Mutating a nanobody against the exodeoxyribonuclease 7 small subunit

The starting design is a 114-residue nanobody set against the small subunit of exodeoxyribonuclease 7 from Chloracidobacterium. Every structure and outcome here is computed, with no laboratory measurement behind it.

Target: MPTPKAPESLTYEAALAELEQIVQQMEDGQLPLEAALDLFERGMMLARHCRDRLLAAEQRIEIILKSADGSVITAPFAPTGDDADNE

Starting nanobody: QVQLQESGGGLVQAGGSLRLSCAASGSLDNVVNAGWYRQAPGKQREFVAISLPRSTDYAGSVKGRFTISRDNAKNTVYLQMNSLEPEDTAVYYCNVWADGREYWGQGTQVTVSA

Computed backbone of the complex, before any changes:
């Protein structure tokens, strides 16, 4: 059977599908702790990849929407508000 | 639709060896993990071995005797079982998580006689 693909090589949709799969596998409780930790680490890398792809899409939208006065229109695109802007 | 088929089970004397194979009947692209579980009569199904993205792991009762491996060219995962004991008698199931889905095989019987 083929080995896992590197997370950074996946499309957003494939990375999200795998992340959801990993979460389901961890919820089923059939794995020993060390195996669950290996999958958790991969899940974190997939989540970061998904976030990076969304941030890149948001930046592309901001560039397109830039006004003549140079102001930038930004909006949160992530469904949970998990962005880097901390107040 | 992808199906998993286990093979290599059978009857063996204690101390003997078997190699189980689990072959996928279709194309799998991103196989996150593949593993083996077993269920003895009157017991719950239990974890045996798993091939993870960065590691392998084993149940304590089989560590050092069993080895899991993948063969990309044959689209197969193996369980090499050495120094078999009567307590290893069970139906062995292949489990694969790939391409956003979970797959299970139908199981193969392993019987270890004293």
């Amino acid at each position: 059977m083929p080995t896992p693909k590197a997370p950074e090589s996946l499309t957003y949709e494939a990375a999200l599908a795998e992340l959801e799969q990993i979460v389901q596998q961890m919820e089923d409780g059939q794995l020993p702790l060390e195996a669950a930790l290996d999958l958790f680490e991969r899940g974190m890398m997939l989540a970061r990849h998904c976030r990076d792809r969304l941030l890149a899409a948001e930046q592309r939208i901001e560039i397109i929407l830039k006004s003549a006065d140079g102001s930038v229109i930004t909006a949160p695109f992530a469904p949970t508000g998990d962005d880097a802007d901390n107040e | 639709q992808v199906q998993l088929q286990e093979s290599g089970g059978g009857l063996v004397q204690a101390g003997g060896s078997l190699r189980l194979s689990c072959a996928a009947s279709g194309s799998l692209d991103n196989v996150v993990n593949a593993g083996w579980y077993r269920q003895a009569p009157g017991k719950q199904r239990e974890f045996v071995a798993i091939s993870l993205p960065r590691s392998t792991d084993y149940a304590g009762s089989v560590k050092g005797r069993f080895t899991i491996s993948r063969d990309n060219a044959k689209n197969t995962v193996y369980l090499q079982m050495n120094s078999l004991e009567p307590e290893d008698t069970a139906v062995y199931y292949c489990n694969v998580w790939a391409d956003g889905r979970e797959y299970w095989g139908q199981g193969t019987q392993v019987t270890v006689s004293a």

Numbering runs sequentially along each chain, not by an antibody scheme. The binder's CDR1 meets the target's N-terminal tail and helical Glu18 and Gln25, while framework residues gather around the target's Met1. CDR2 lies along the target helix carrying Ala35, Asp38, Leu39 and Arg42, and CDR3 rests Trp97 on the target's Gln21, Gln24 and Gln25. All mutations are in the binder, and each mutant is compared with the parent, the best design so far.

1. Is there any binding benefit from I50R+R54K? In CDR2, Ile50 grazes the target's Gln25, Leu31 and Ala35, while Arg54 forms a salt bridge with target Glu41 and leans on Met45. Result: No predicted benefit, and no harm. Arg50 packs on target Leu31, and Lys54 keeps the bridge and adds contact with target Asp38. Some packing is lost elsewhere, so the changes may cancel. The parent stays.

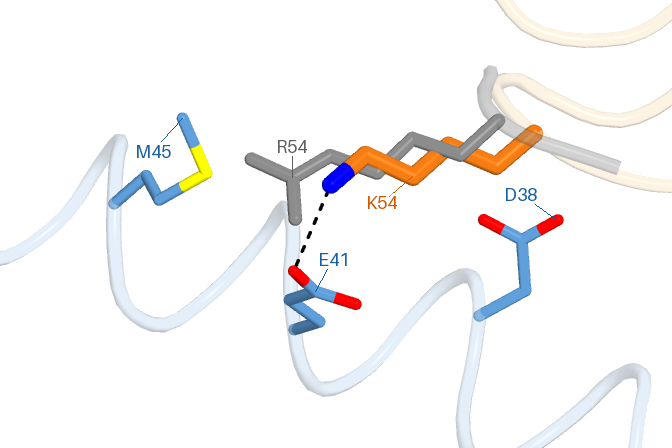
R54K beside Asp38, Glu41 and Met45, with the old side chain gray, the new one orange and target residues blue. Dashes in these pictures mark polar contacts in a single prediction; the text goes by what most predictions agree on, which may be fewer bonds.

2. How does V31S+A98D change affinity? Val31 in CDR1 packs on the target's Met1 and Pro2, and Ala98 in CDR3 just brushes target Gln21. Result: It probably lowers it sharply. No reliable pose emerges. Lost hydrophobic packing or a larger residue at 98 could be responsible.

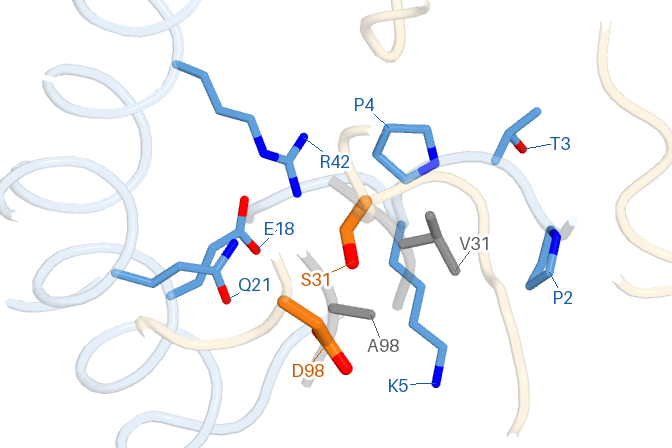
V31S+A98D laid onto the parent's pose, near target Pro2, Lys5, Glu18 and Gln21.

3. Does L52E+R54Q weaken binding? Leu52 in CDR2 sits on the target's Ala35, Asp38 and Leu39, and Arg54 pairs with target Glu41. Result: Yes, severely, by prediction. The binder finds no convincing placement. Plausibly a carboxylate suits neither the hydrophobic patch nor Asp38, and glutamine gives up the salt bridge.

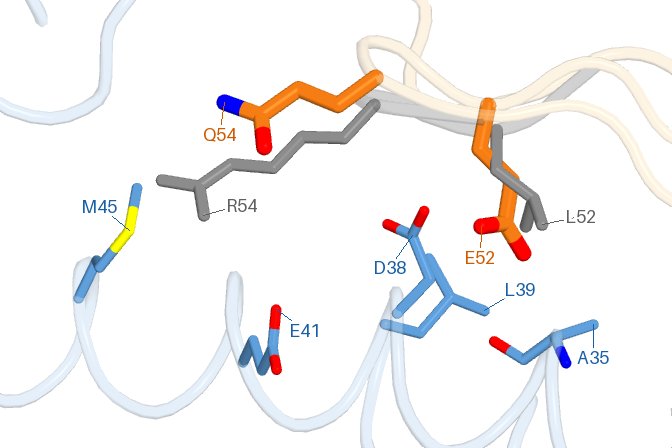
L52E+R54Q laid onto the parent's pose, with target Ala35, Asp38, Leu39, Glu41 and Met45.

4. Would A98L make the binder better? Ala98 makes only glancing contact with target Gln21. Result: Probably not; it looks far worse. This mutation alone leaves the pose uncertain. A larger side chain may crowd the interface or reshape the loop that presents the binder's Trp97.

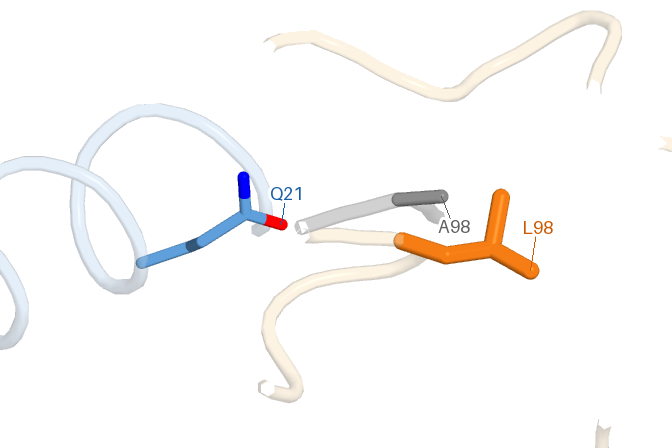
A98L laid onto the parent's pose, beside target Gln21.

5. Does binding gain anything from R54T+S55L? Arg54 bridges to target Glu41, and its CDR2 neighbor Ser55 hydrogen-bonds to target Asp38. Result: No, the pair is a predicted liability. There is no dependable pose to inspect. Losing the positive charge or putting leucine against an acidic surface might explain it.

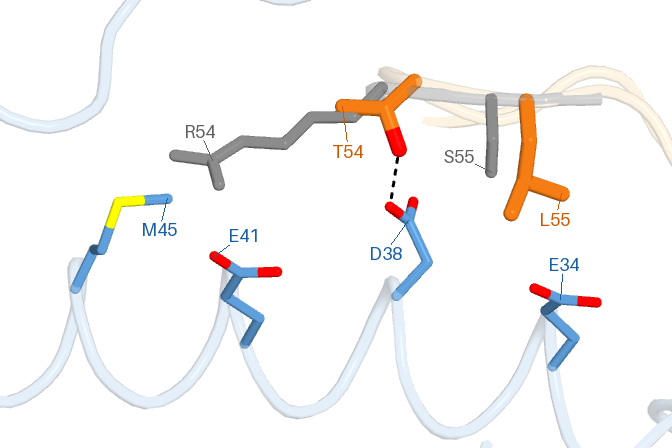
R54T+S55L with target Glu34, Asp38, Glu41 and Met45.

6. What does V31I+S55T do to affinity? Val31 touches the target's Met1 and Pro2, and Ser55 bonds to target Asp38. Result: It probably lowers it a great deal. Each mutation adds only a methyl group, yet the binder no longer settles convincingly. One site may be tight, though the pair cannot show which.

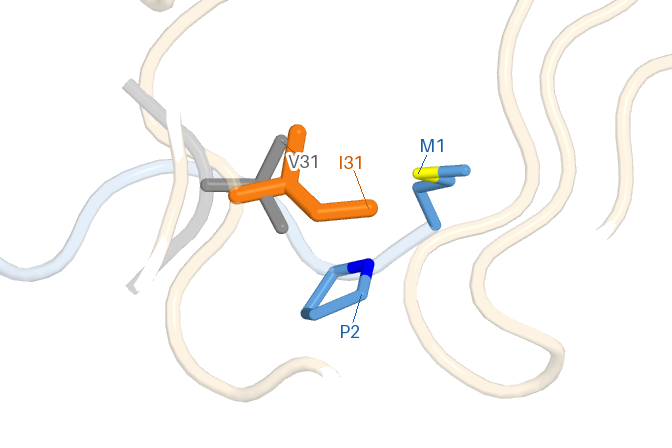
V31I laid onto the parent's pose, against target Met1 and Pro2.

7. Does S55T+D57Q weaken binding? Ser55 bonds to target Asp38, and Asp57 in CDR2 lies near the like-charged target Glu34. Result: No, predicted binding looks unaffected. Thr55 packs on Asp38 without the hydrogen bonds, and Gln57 packs on target Glu34 and Ala35, perhaps compensating by removing the repulsion. Threonine's tolerance here casts suspicion on V31I in the previous mutant. The starting design remains the parent.

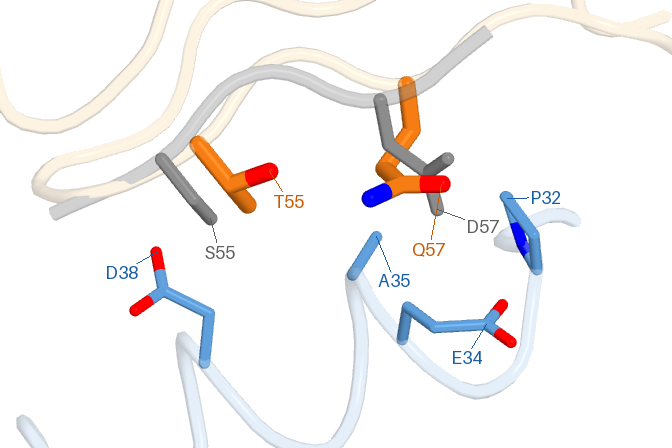
S55T+D57Q with target Pro32, Glu34, Ala35 and Asp38.

8. Would N30T+L52K improve the binder? Asn30 in CDR1 hydrogen-bonds to the target's Glu18 and Lys5 backbone, and Leu52 covers target Ala35, Asp38 and Leu39. Result: Probably not; it looks much worse. No trustworthy pose forms. Threonine may be unable to reproduce those bonds, and lysine again puts a charge on the hydrophobic patch.

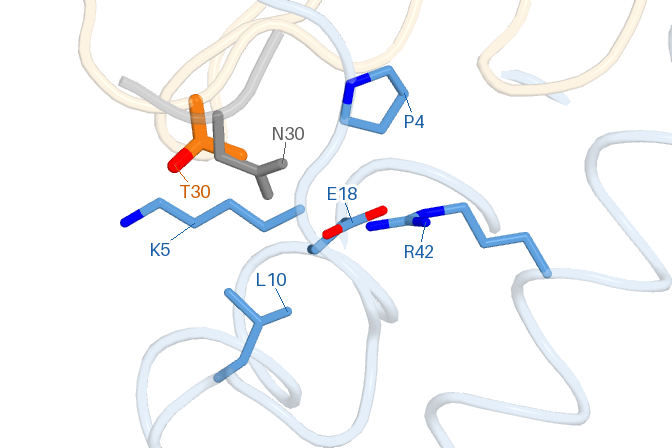
N30T laid onto the parent's pose, near target Pro4, Lys5, Leu10, Glu18 and Arg42.

9. Is there any benefit from V32L+P53E? Val32 in CDR1 packs on target Glu18, and Pro53 in CDR2 on target Pro4, Leu39 and Arg42. Result: Yes, a predicted benefit. Leu32 reaches beyond Glu18 to the target's Ile22 and Leu39. Glu53 keeps the Pro4 contact and forms a salt bridge with Arg42, though it lies near the like-charged target Asp38. Deeper packing, the charge pair or both may help. This mutant becomes the parent.

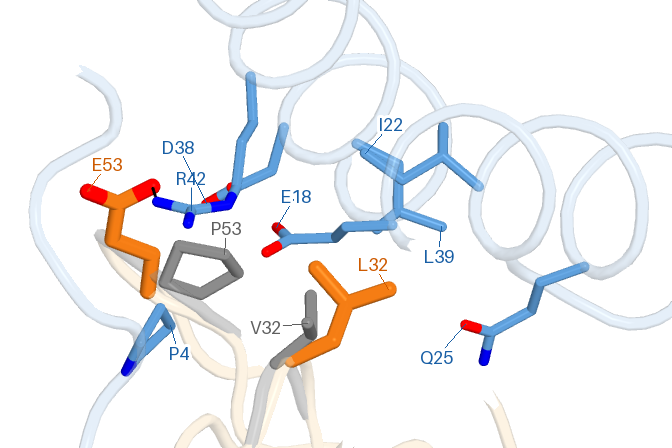
V32L+P53E among target Pro4, Glu18, Ile22, Asp38, Leu39 and Arg42.

10. How does A98K change affinity? Ala98 sits at the edge of contact with target Gln21. Result: It probably lowers it steeply. The pose again becomes unreliable. Acidic, hydrophobic and basic replacements have all appeared in much poorer mutants, suggesting that size matters more than charge here.

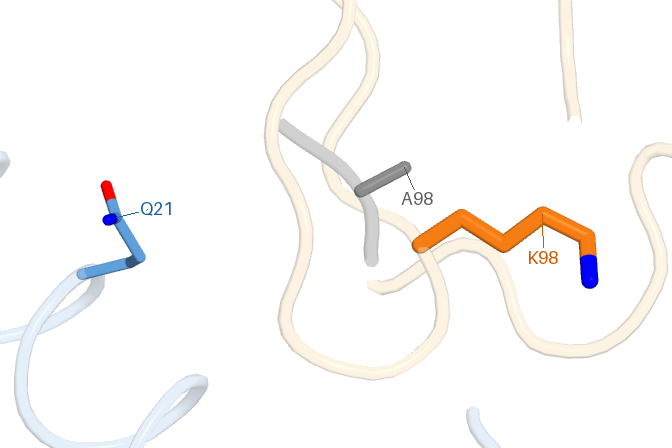
A98K beside target Gln21.

11. Does D57Y weaken binding? In this parent, Asp57 packs on target Pro32. Result: No, it is predicted to strengthen it. Tyr57 lies over the target's Glu34, Ala35 and Asp38 and hydrogen-bonds to Asp38. Glutamine also removed the charge, with no net gain in its pair, so the broad ring and its bond likely matter. The mutation is carried forward.

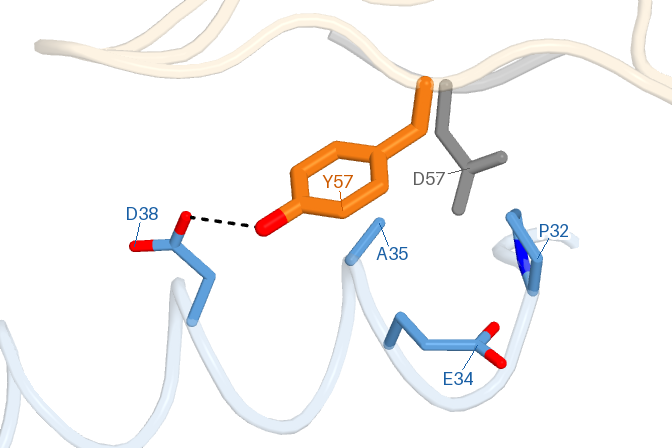
D57Y with target Pro32, Glu34, Ala35 and Asp38.

12. Would E53L+G100P make the binder better? Glu53 touches target Pro4 and pairs with Arg42, while the backbone of Gly100 in CDR3 hydrogen-bonds to target Gln21. Result: Probably not; it looks far worse. The binder has no clear placement. Leucine may engage Arg42 poorly, or proline may force the CDR3 turn out of shape.

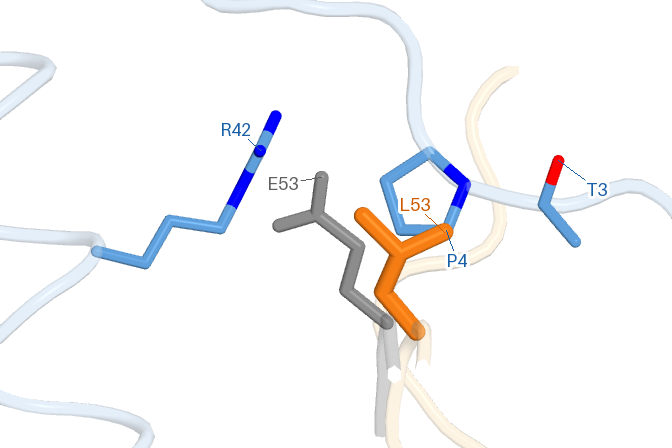
E53L near target Thr3, Pro4 and Arg42.

13. Does binding benefit from D29M+L32M? Asp29 in CDR1 forms a salt bridge with target Lys5, and Leu32 packs on target Glu18, Ile22 and Leu39. Result: No, the pair is predicted to be a serious liability. No credible pose remains. The bridge cannot survive, and flexible methionine may fit less snugly than leucine, but their effects cannot be separated.

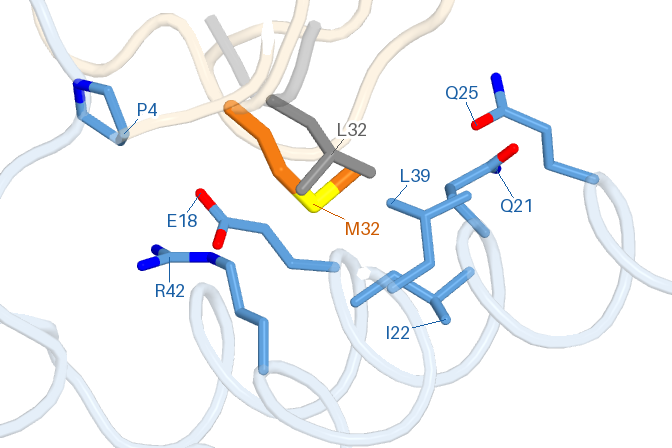
L32M among target Glu18, Gln21, Ile22, Gln25 and Leu39.

14. How does E53T affect affinity? Glu53 rests on target Pro4 and bridges to Arg42. Result: It probably lowers it greatly. Thr53 keeps Pro4 but loses Arg42. The binder's Asn30 also loses its bond to the target's Lys5 backbone, and framework Phe47 leaves target Leu31. Both proline and glutamate touched Arg42, so that contact may help seat the binder.

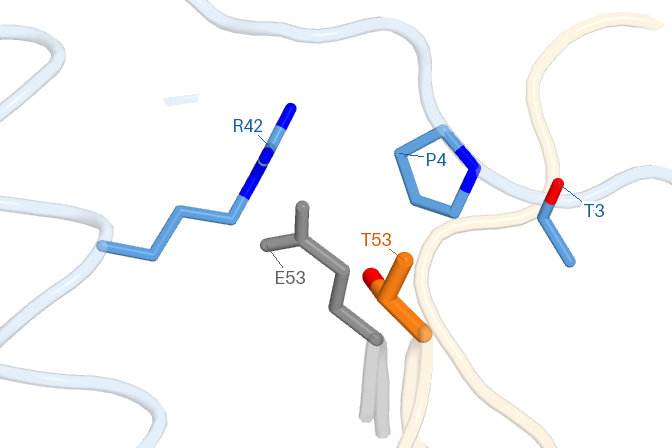
E53T with target Thr3, Pro4 and Arg42.

15. Does N33S+S55G weaken binding? Asn33 in CDR1 hydrogen-bonds to target Gln25, and Ser55 to target Asp38. Result: No, modelled binding strengthens. Ser33 keeps the Gln25 bond, while Gly55 hardly meets Asp38. The binder's Phe47 gains packing and a backbone hydrogen bond with target Gln30, and its Glu102 is no longer close to the like-charged target Asp28. Smaller side chains may allow better seating, though neither mutation can be credited alone. This is the new parent.

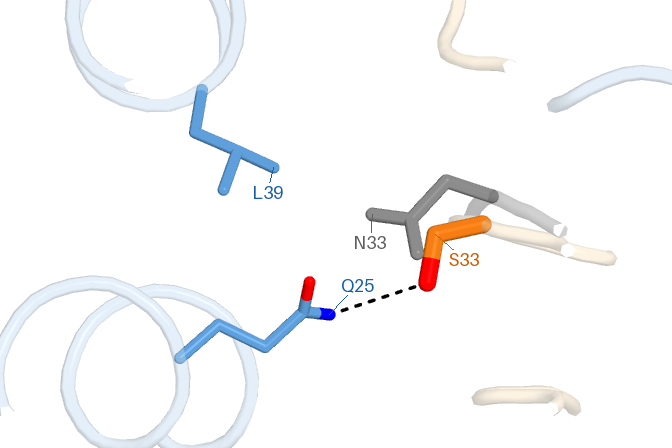
N33S near target Gln25 and Leu39.

16. Would E53Y improve the binder? Glu53 packs on target Pro4 and pairs with Arg42, close to the like-charged Asp38. Result: Probably not; it looks unchanged. Tyr53 spreads over the target's Pro4, Pro7, Arg42 and Met45. Wider packing and relief from repulsion apparently offset the lost salt bridge, so Arg42 need not be met with a charge. The parent keeps Glu53.

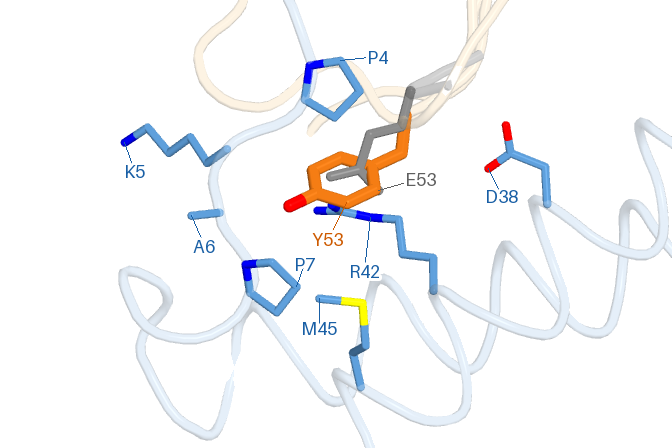
E53Y with target Pro4, Pro7, Asp38, Arg42 and Met45.

17. Is there any benefit from Y58W? Tyr58 in CDR2 only skims target Pro32. Result: None; it is a predicted liability. Trp58 skims Pro32 in the same way, and the contacts do not explain the decline.

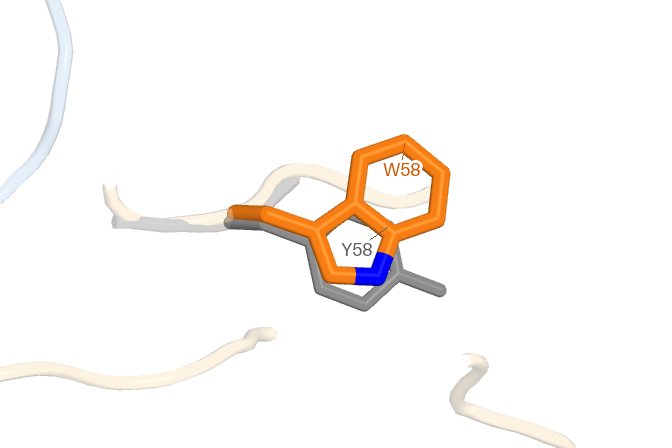
Y58W, with no target residue close enough to be drawn.

18. How does A34L+Y57G change affinity? Ala34 in CDR1 grazes target Met1, and Tyr57 covers target Glu34, Ala35 and Asp38, bonding to the last. Result: It probably lowers it sharply. Leu34 makes no stable target contact, and Gly57 merely brushes target Pro32. The binder's Leu52 also loses Asp38, and Glu53 its bridge to Arg42. Removing the ring probably loosens CDR2, although A34L may contribute.

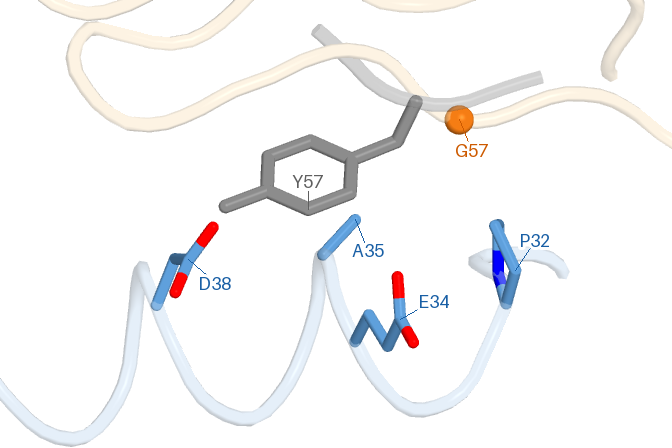
Y57G with target Pro32, Glu34, Ala35 and Asp38.

The best design is mutant 15, which carries V32L+N33S+P53E+S55G+D57Y. It is predicted to bind far better than the start, with moderate confidence in the modelled interface.

Final nanobody: QVQLQESGGGLVQAGGSLRLSCAASGSLDNVLSAGWYRQAPGKQREFVAISLERGTYYAGSVKGRFTISRDNAKNTVYLQMNSLEPEDTAVYYCNVWADGREYWGQGTQVTVSA

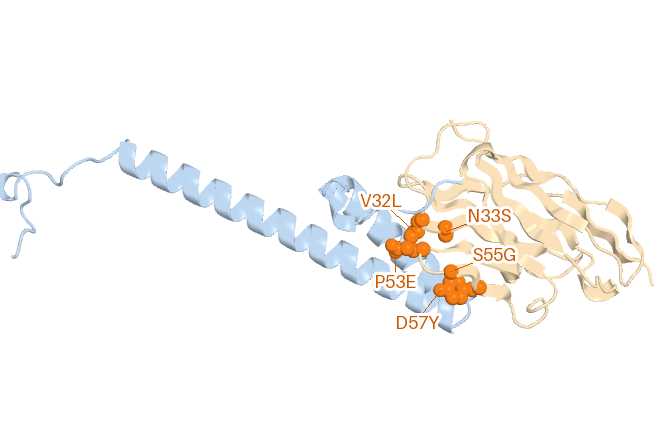
The final complex, target pale blue and binder pale orange, with side chains that differ from the start as orange spheres.

What does this target want from a binder? The predictions favor leucines at binder positions 32 and 52, over the target's Ile22, Ala35 and Leu39, and tyrosine at 57, lying along the helix and bonding to target Asp38. Position 53 does best reaching target Arg42, with glutamate or tyrosine, and 54 with a positive charge for target Glu41. The best design also keeps Asp29, Asn30 and Val31 against the target's tail, Trp97 on its glutamines, and small residues at 33 and 55. Much of this evidence comes from paired mutations.

The predictions most clearly disfavor enlarging Ala98, threonine at 53 and tryptophan at 58. Less certainly, they argue against charge at 52, changes to Val31, proline at 100 and stripping the ring from 57.